# Editing a nanobody against a PemK/MazF family toxin

The target is a type II toxin-antitoxin system PemK/MazF family toxin from Ellagibacter: MICEQGEVLYVDFEPHVGHEPAKYRPAIVLSADAFNRVSSMTVVAPITSTDNGYPMHSKIDCEDVSGFACVEQMKAVDLNARKCKHVGYAEEQQMNALLSLAGAVFGI

The starting nanobody, numbered sequentially rather than by an antibody scheme: QVQLQESGGGLVQAGGSLRLSCAASGHTLSIRVMGWFRQAPGKEREFVGAIYLRHGHISYADSVKDRFTISRDNAKNTVYLEMNNLKPEDTAVYYCAASEKKIGKIKKESRYNYWGQGTQVTVSS

Folding the sequences together gives this model.
């Protein structure tokens, strides 16, 4: 399975450690299409329904999934080894804002 | 530069079945989503269902999800709406719609930039 950047899907994040993403929940693909085509790993961020005002959280709307992508919890996962369900895609302007935030995490 | 043509509409008795087709022509490789909307007399156009063409995920309106099925034939650039157990309230003009964008609000008609002329479906009691 090869996902696209901006794709929203449910992912089973178990098992997890500490503050890593947990449970079966929605997430968004951060990693670029070129990376996703050549890697067994995909970088995702979980989506929470709670708006805590945390600056590392960015609004995402897709189908019946509405919430905030948690960039600080981004994680590389093997989506072929985990239970997943496709939902759709984030709106373009929301994905652009999310990528800018992710870039800021790395100082770029 | 995409044209959509619906077909398969008509008159059917309640409890019956009908299959609509939507054939896409023109620059069809750019299409990412195809879907169906309907408009009953005196009502606003409403979402019926749509398919993301890349990975095949399908979303339905709650009112039809157990009775209607969307499928596709990539070789013919055609999407189908199989309607079963039809009810008088399903009477409407059914429109095919398409989008070239990755969209998250698939049920919103404003996200679709190509539309067919519509095909009438009439369900008699």

All structures and the effects of all edits are computed predictions, not measurements.

## Mutant 1

Ser59→Gly + Ile106→Leu lowers predicted affinity sharply relative to the starting design, our first reference. In that design, CDR2's Ser59 hydrogen-bonds to target Glu63, and CDR3's Ile106 rests against the same glutamate. Glycine removes the hydroxyl and leucine shifts the branching, but with no reliable pose, neither can be singled out.

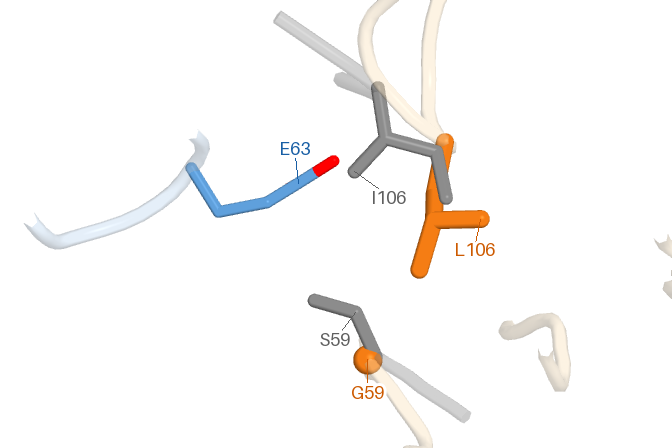
Ile106→Leu and Ser59→Gly beside target Glu63, with old side chains gray, new ones orange and target residues blue. Here and below, any dashes link polar atoms that lie close in one sampled model; only those that persist from model to model count as bonds in the text.

## Mutant 2

With Tyr52→Met + Arg54→Leu + His55→Lys, the modelled interface deteriorates badly. The original CDR2 residues cover target Ile2, Glu4, His86, Gly88 and Tyr89, while the mutant cannot be placed confidently. Leucine cannot reproduce Arg54's salt bridge to target Glu4, which is one plausible cost.

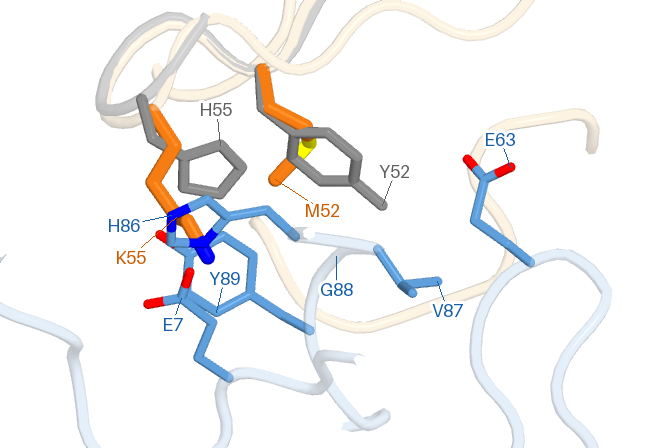
His55→Lys and Tyr52→Met overlaid on the earlier pose, near target His86, Gly88 and Tyr89.

## Mutant 3

Ser59→Thr + Gly104→Asp + Ile106→Leu is predicted to be very harmful, and its pose is uncertain. CDR3's Gly104 hydrogen-bonds through its backbone to target Glu63, Tyr89 and Glu91. Aspartate may both crowd this close approach and repel the glutamates.

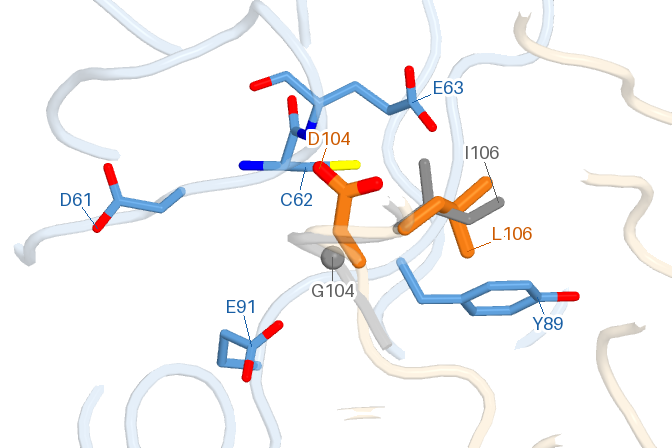
Gly104→Asp and Ile106→Leu overlaid on the earlier pose, near target Asp61, Glu63, Tyr89 and Glu91.

## Mutant 4

For His55→Gln + His57→Thr + Ile103→Leu, predicted affinity increases, making this the reference. His55 lay against target His86 and Tyr89; glutamine, whose amide both donates and accepts, hydrogen-bonds to these and to Glu7. Thr57 keeps a hydrogen bond to target His86.

In CDR3, Ile103 only grazed the target, whereas leucine settles against its Tyr89, Glu92 and Met95. Gly104 trades its earlier backbone bonds for one to target Ala90. Added polar and nonpolar contacts may both contribute.

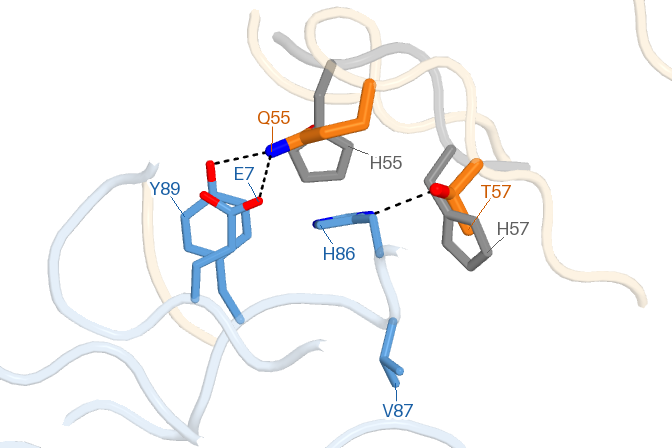
His55→Gln and His57→Thr with target Glu7, His86, Val87 and Tyr89.

## Mutant 5

Tyr52→Phe + Gly104→Phe is predicted to impair binding severely, and no dependable pose emerges. The first edit removes the hydroxyl that, in the reference, bonds to target Glu63. The second puts a ring where the nanobody's backbone meets target Ala90, probably a tight space.

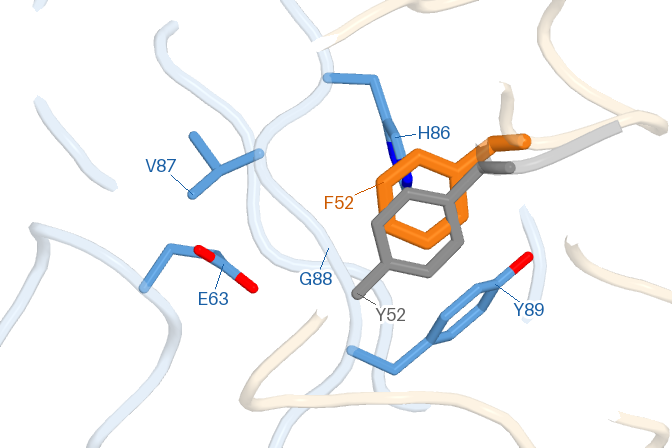
Tyr52→Phe among target Glu63, His86, Gly88 and Tyr89.

## Mutant 6

Predicted affinity is much lower with Thr57→Ser + Lys102→Tyr + Ile106→Phe. CDR3's Lys102 forms a salt bridge with target Asp33, bonds to the Gln5 backbone and lies along Glu4 and Tyr89. Tyrosine lacks the charge that suits this acidic site, though the unresolved pose leaves the cause open.

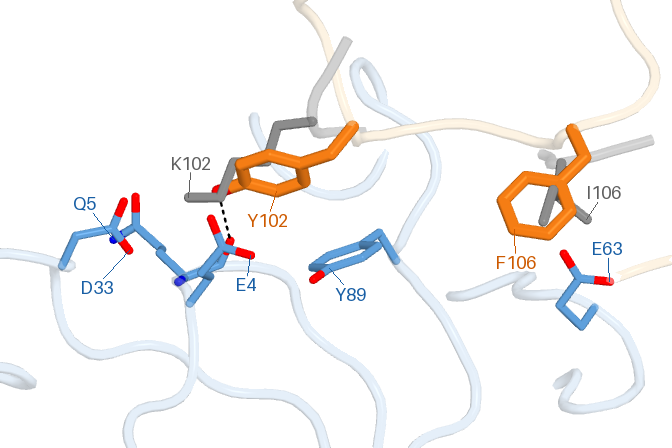
Lys102→Tyr and Ile106→Phe with target Glu4, Gln5, Asp33, Glu63 and Tyr89.

## Mutant 7

Gln55→Trp + Ile106→Lys makes predicted affinity fall steeply. Tryptophan reaches target Met1 and still bonds to Glu7, but loses glutamine's hydrogen bonds to His86 and Tyr89. The nanobody's Tyr52 and Thr57 also leave target His86, suggesting that the large ring displaces CDR2. Lys106 makes a backbone hydrogen bond with target Glu63, but no salt bridge.

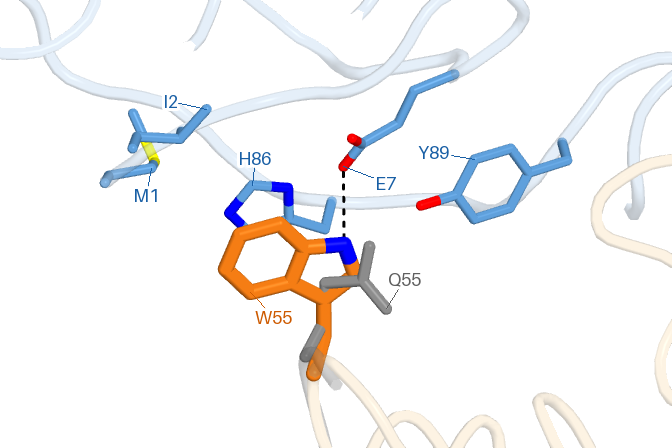
Gln55→Trp with target Met1, Glu7, His86 and Tyr89.

## Mutant 8

Arg32→Thr + Gln55→His + Thr57→Ser is predicted to do substantial harm, leaving no trustworthy pose. Threonine cannot replace the salt bridge from CDR1's Arg32 to target Glu4. Restoring His55 may also forfeit glutamine's hydrogen bonds around target His86.

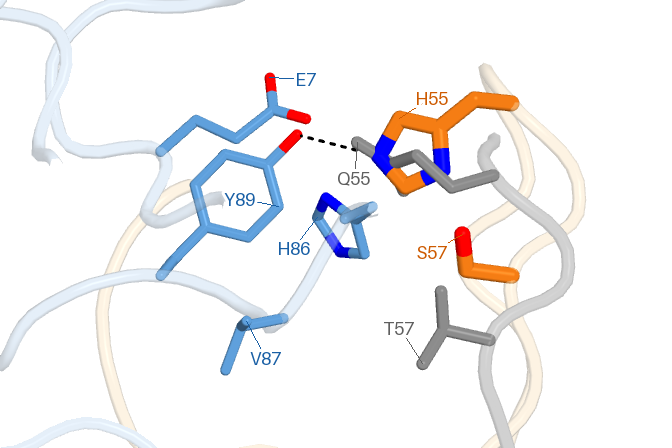
Gln55→His and Thr57→Ser near target Glu7, His86 and Tyr89.

## Mutant 9

The modelled interface deteriorates greatly under Thr57→Ala + Ser59→Gly + Lys102→Asn. The reference's Ser59 hardly reaches the target, so likelier costs are Thr57's hydrogen bond to target His86 and Lys102's pairing with target Asp33. The mutant's placement is too uncertain to check this.

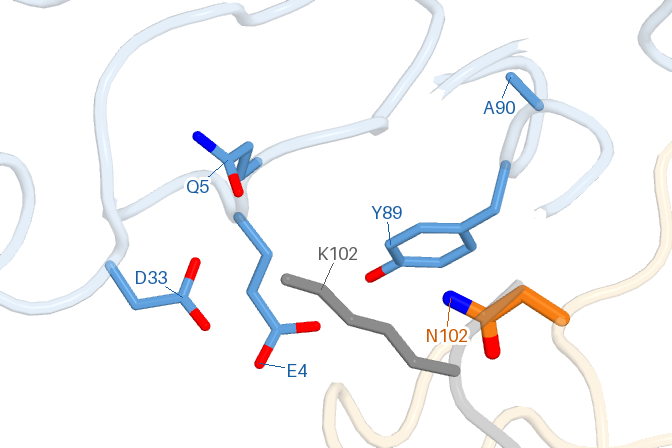
Lys102→Asn near target Glu4, Gln5, Asp33 and Tyr89.

## Mutant 10

Leu29→Ser + Ser59→His is predicted to improve binding and becomes the reference. Histidine spans a gap that serine left, lying against target Glu63 and hydrogen-bonding to the Val87 backbone. CDR1 position 29 makes no lasting contact either way, so His59 is the likelier contributor, though it is not tested alone. Meanwhile, Lys105 swaps its salt bridge with target Glu91 for a backbone hydrogen bond.

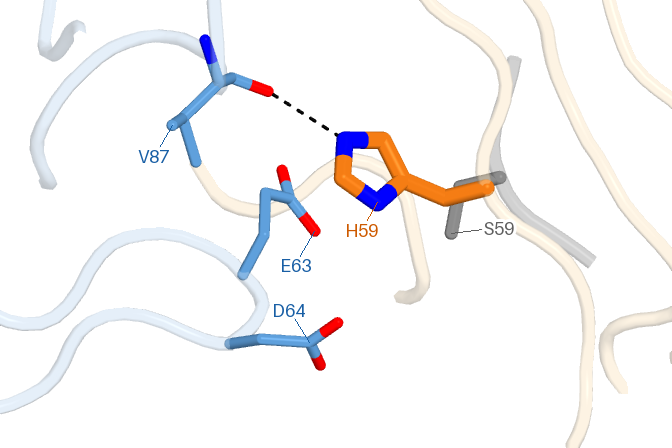
Ser59→His with target Glu63, Asp64 and Val87.

## Mutant 11

With Tyr52→His + Thr57→Gln + Leu103→Ile, predicted affinity is far lower. His52 stays on target Gly88 and Tyr89 but loses the bond to Glu63, and neither Gln55 nor Gln57 hydrogen-bonds to target His86. Ile103 withdraws from target Glu92 and Met95, while Gly104 returns toward its original bonding. Isoleucine's branch near the backbone seems a poor fit here.

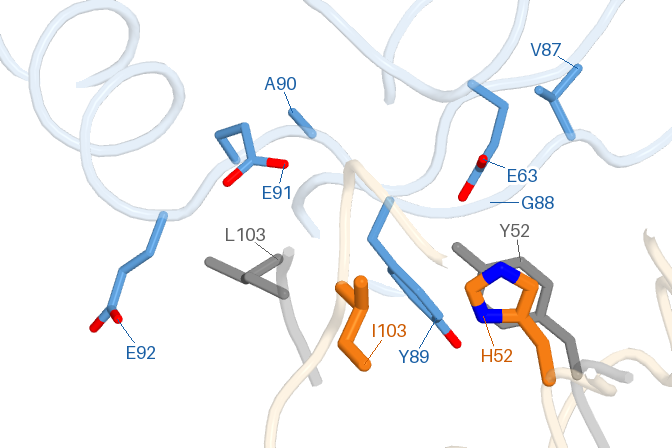
Tyr52→His and Leu103→Ile with target Glu63, Gly88, Tyr89 and Glu92.

## Mutant 12

Arg32→Gln + Arg54→Ser + Gly104→Asn brings a large decrease in predicted affinity. Neither replacement keeps arginine's salt bridge to target Glu4, although Ser54 hydrogen-bonds to it. Asn104 bonds to the backbone of target Asp61, Glu63 and Tyr89, and Lys102 abandons target Gln5 and Asp33 to pair with Glu4. The new contacts apparently fail to offset the lost ones.

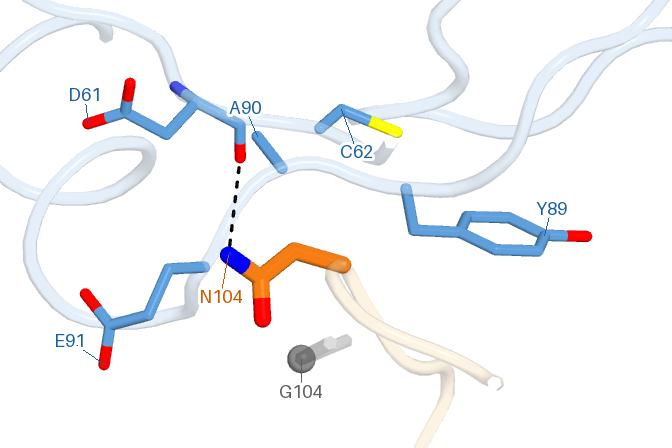
Gly104→Asn among target Asp61, Tyr89, Ala90 and Glu91.

## Mutant 13

Predicted affinity decreases with Arg54→Asn + Lys105→Arg + Lys107→Tyr. Arg105 gains salt bridges to target Asp61 and Glu91, and position 107 remains marginal. The shorter, neutral Asn54 loses arginine's hold on target Ile2 and Glu4, which probably outweighs that gain.

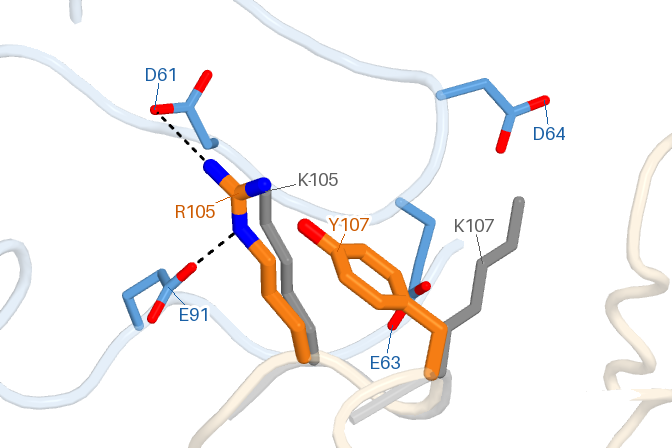
Lys105→Arg and Lys107→Tyr near target Asp61, Glu63, Asp64 and Glu91.

## Mutant 14

Thr57→Gln + Ile106→Trp is predicted to be strongly harmful. The reference fits Thr57 against target His86 and Val87, and Ile106 against target Glu63. Both replacements are larger and may not fit, but there is no credible pose to confirm crowding.

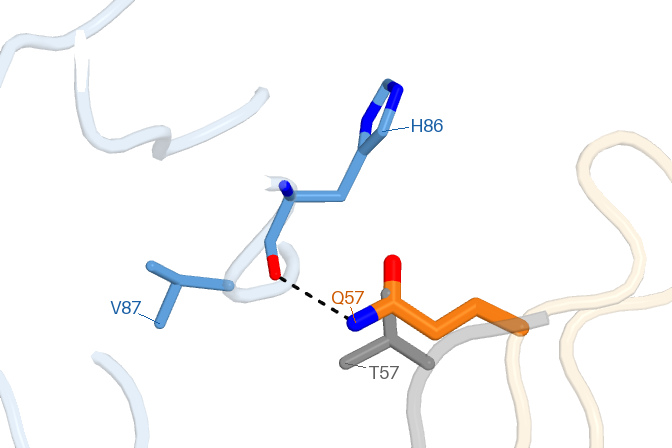
Thr57→Gln beside target His86 and Val87.

## Mutant 15

Under Thr57→Tyr + Leu103→Ile + Gly104→Tyr, the modelled interface deteriorates drastically and the pose becomes unreliable. Rings replace small residues next to target His86 and Ala90. Position 103 also regains the isoleucine that made little contact in earlier models.

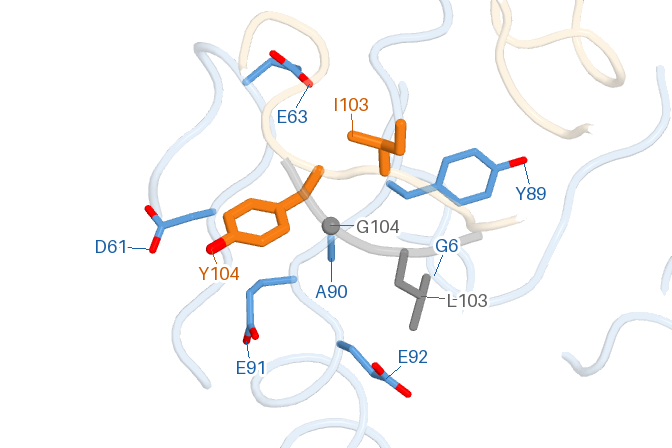
Gly104→Tyr and Leu103→Ile near target Glu63, Tyr89, Ala90 and Glu92.

## Mutant 16

Predicted affinity is higher with Tyr52→Arg + Leu103→Phe + Ile106→Thr, and all three edits enter the reference. Arg52 replaces tyrosine's hydrogen bond to target Glu63 with a salt bridge, keeping contact with Gly88 but not His86 or Tyr89. Thr106, branched like isoleucine but polar, adds a hydrogen bond to the same glutamate.

Phe103 lies across target Ala90, Glu92 and Met95. Together these changes appear to outweigh the loss of Thr57's hydrogen bond to target His86.

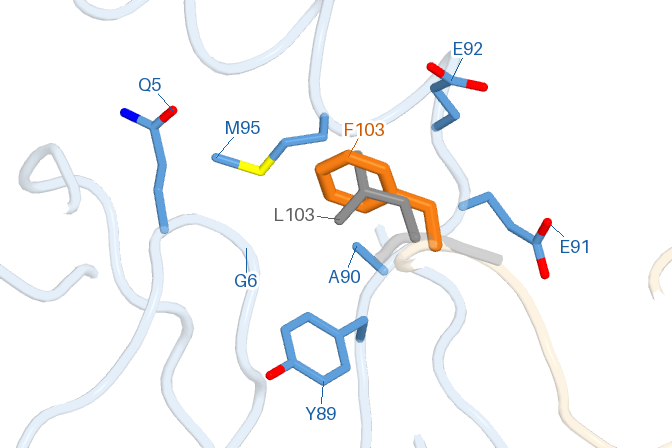
Leu103→Phe with target Tyr89, Ala90, Glu92 and Met95.

## Mutant 17

Arg52→Lys + Arg54→Lys + Thr106→Gly is predicted to impair binding heavily, with no convincing pose. The lysines preserve charge but lack the broad guanidinium groups that engage target Glu63 and Glu4. Glycine also removes Thr106's hydroxyl, so the result does not prove that arginine is required.

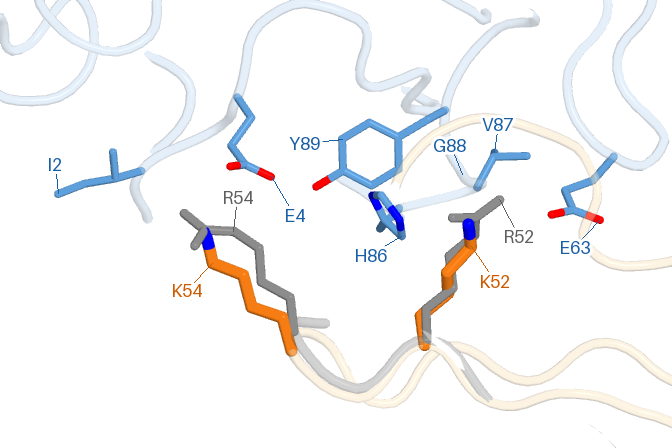
Arg52→Lys and Arg54→Lys overlaid on the earlier pose, near target Ile2, Glu4, Glu63 and Gly88.

## What the predictions favor

Mutant 16 is the best design, with a confidently modelled interface and much higher predicted affinity than the start. It carries Leu29→Ser + Tyr52→Arg + His55→Gln + His57→Thr + Ser59→His + Ile103→Phe + Ile106→Thr.

Its sequence: QVQLQESGGGLVQAGGSLRLSCAASGHTSSIRVMGWFRQAPGKEREFVGAIRLRQGTIHYADSVKDRFTISRDNAKNTVYLEMNNLKPEDTAVYYCAASEKKFGKTKKESRYNYWGQGTQVTVSS

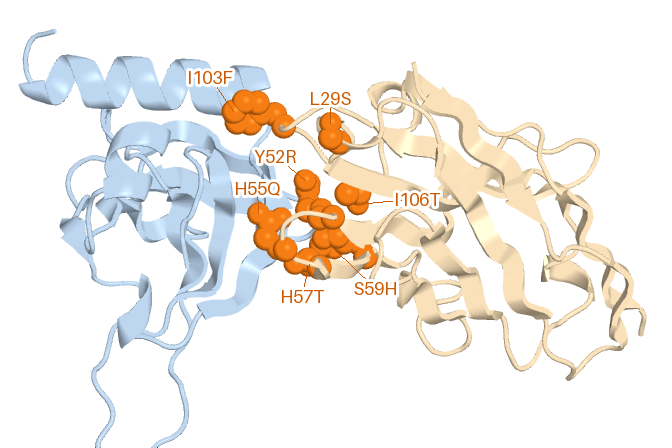
The final complex, with the target pale blue, the nanobody pale orange and side chains that differ from the start as orange spheres.

Every mutant combines edits, so preferences at single positions are inferences. The predictions favor positive charge facing the target's acidic residues: Arg32 and Arg54 at Glu4, Lys102 at Asp33, and Arg52 at Glu63. They also favor polar side chains of modest size: Gln55 and Thr57 around target His86, and His59 and Thr106 around target Glu63. Position 103 suits leucine or phenylalanine against target Glu92 and Met95, beside a Gly104 whose backbone bonds to target Ala90.

The models argue against removing the charges at nanobody positions 32, 54 and 102, returning to isoleucine at 103, adding a side chain at 104, or placing large aromatic residues at 55, 57 and 106.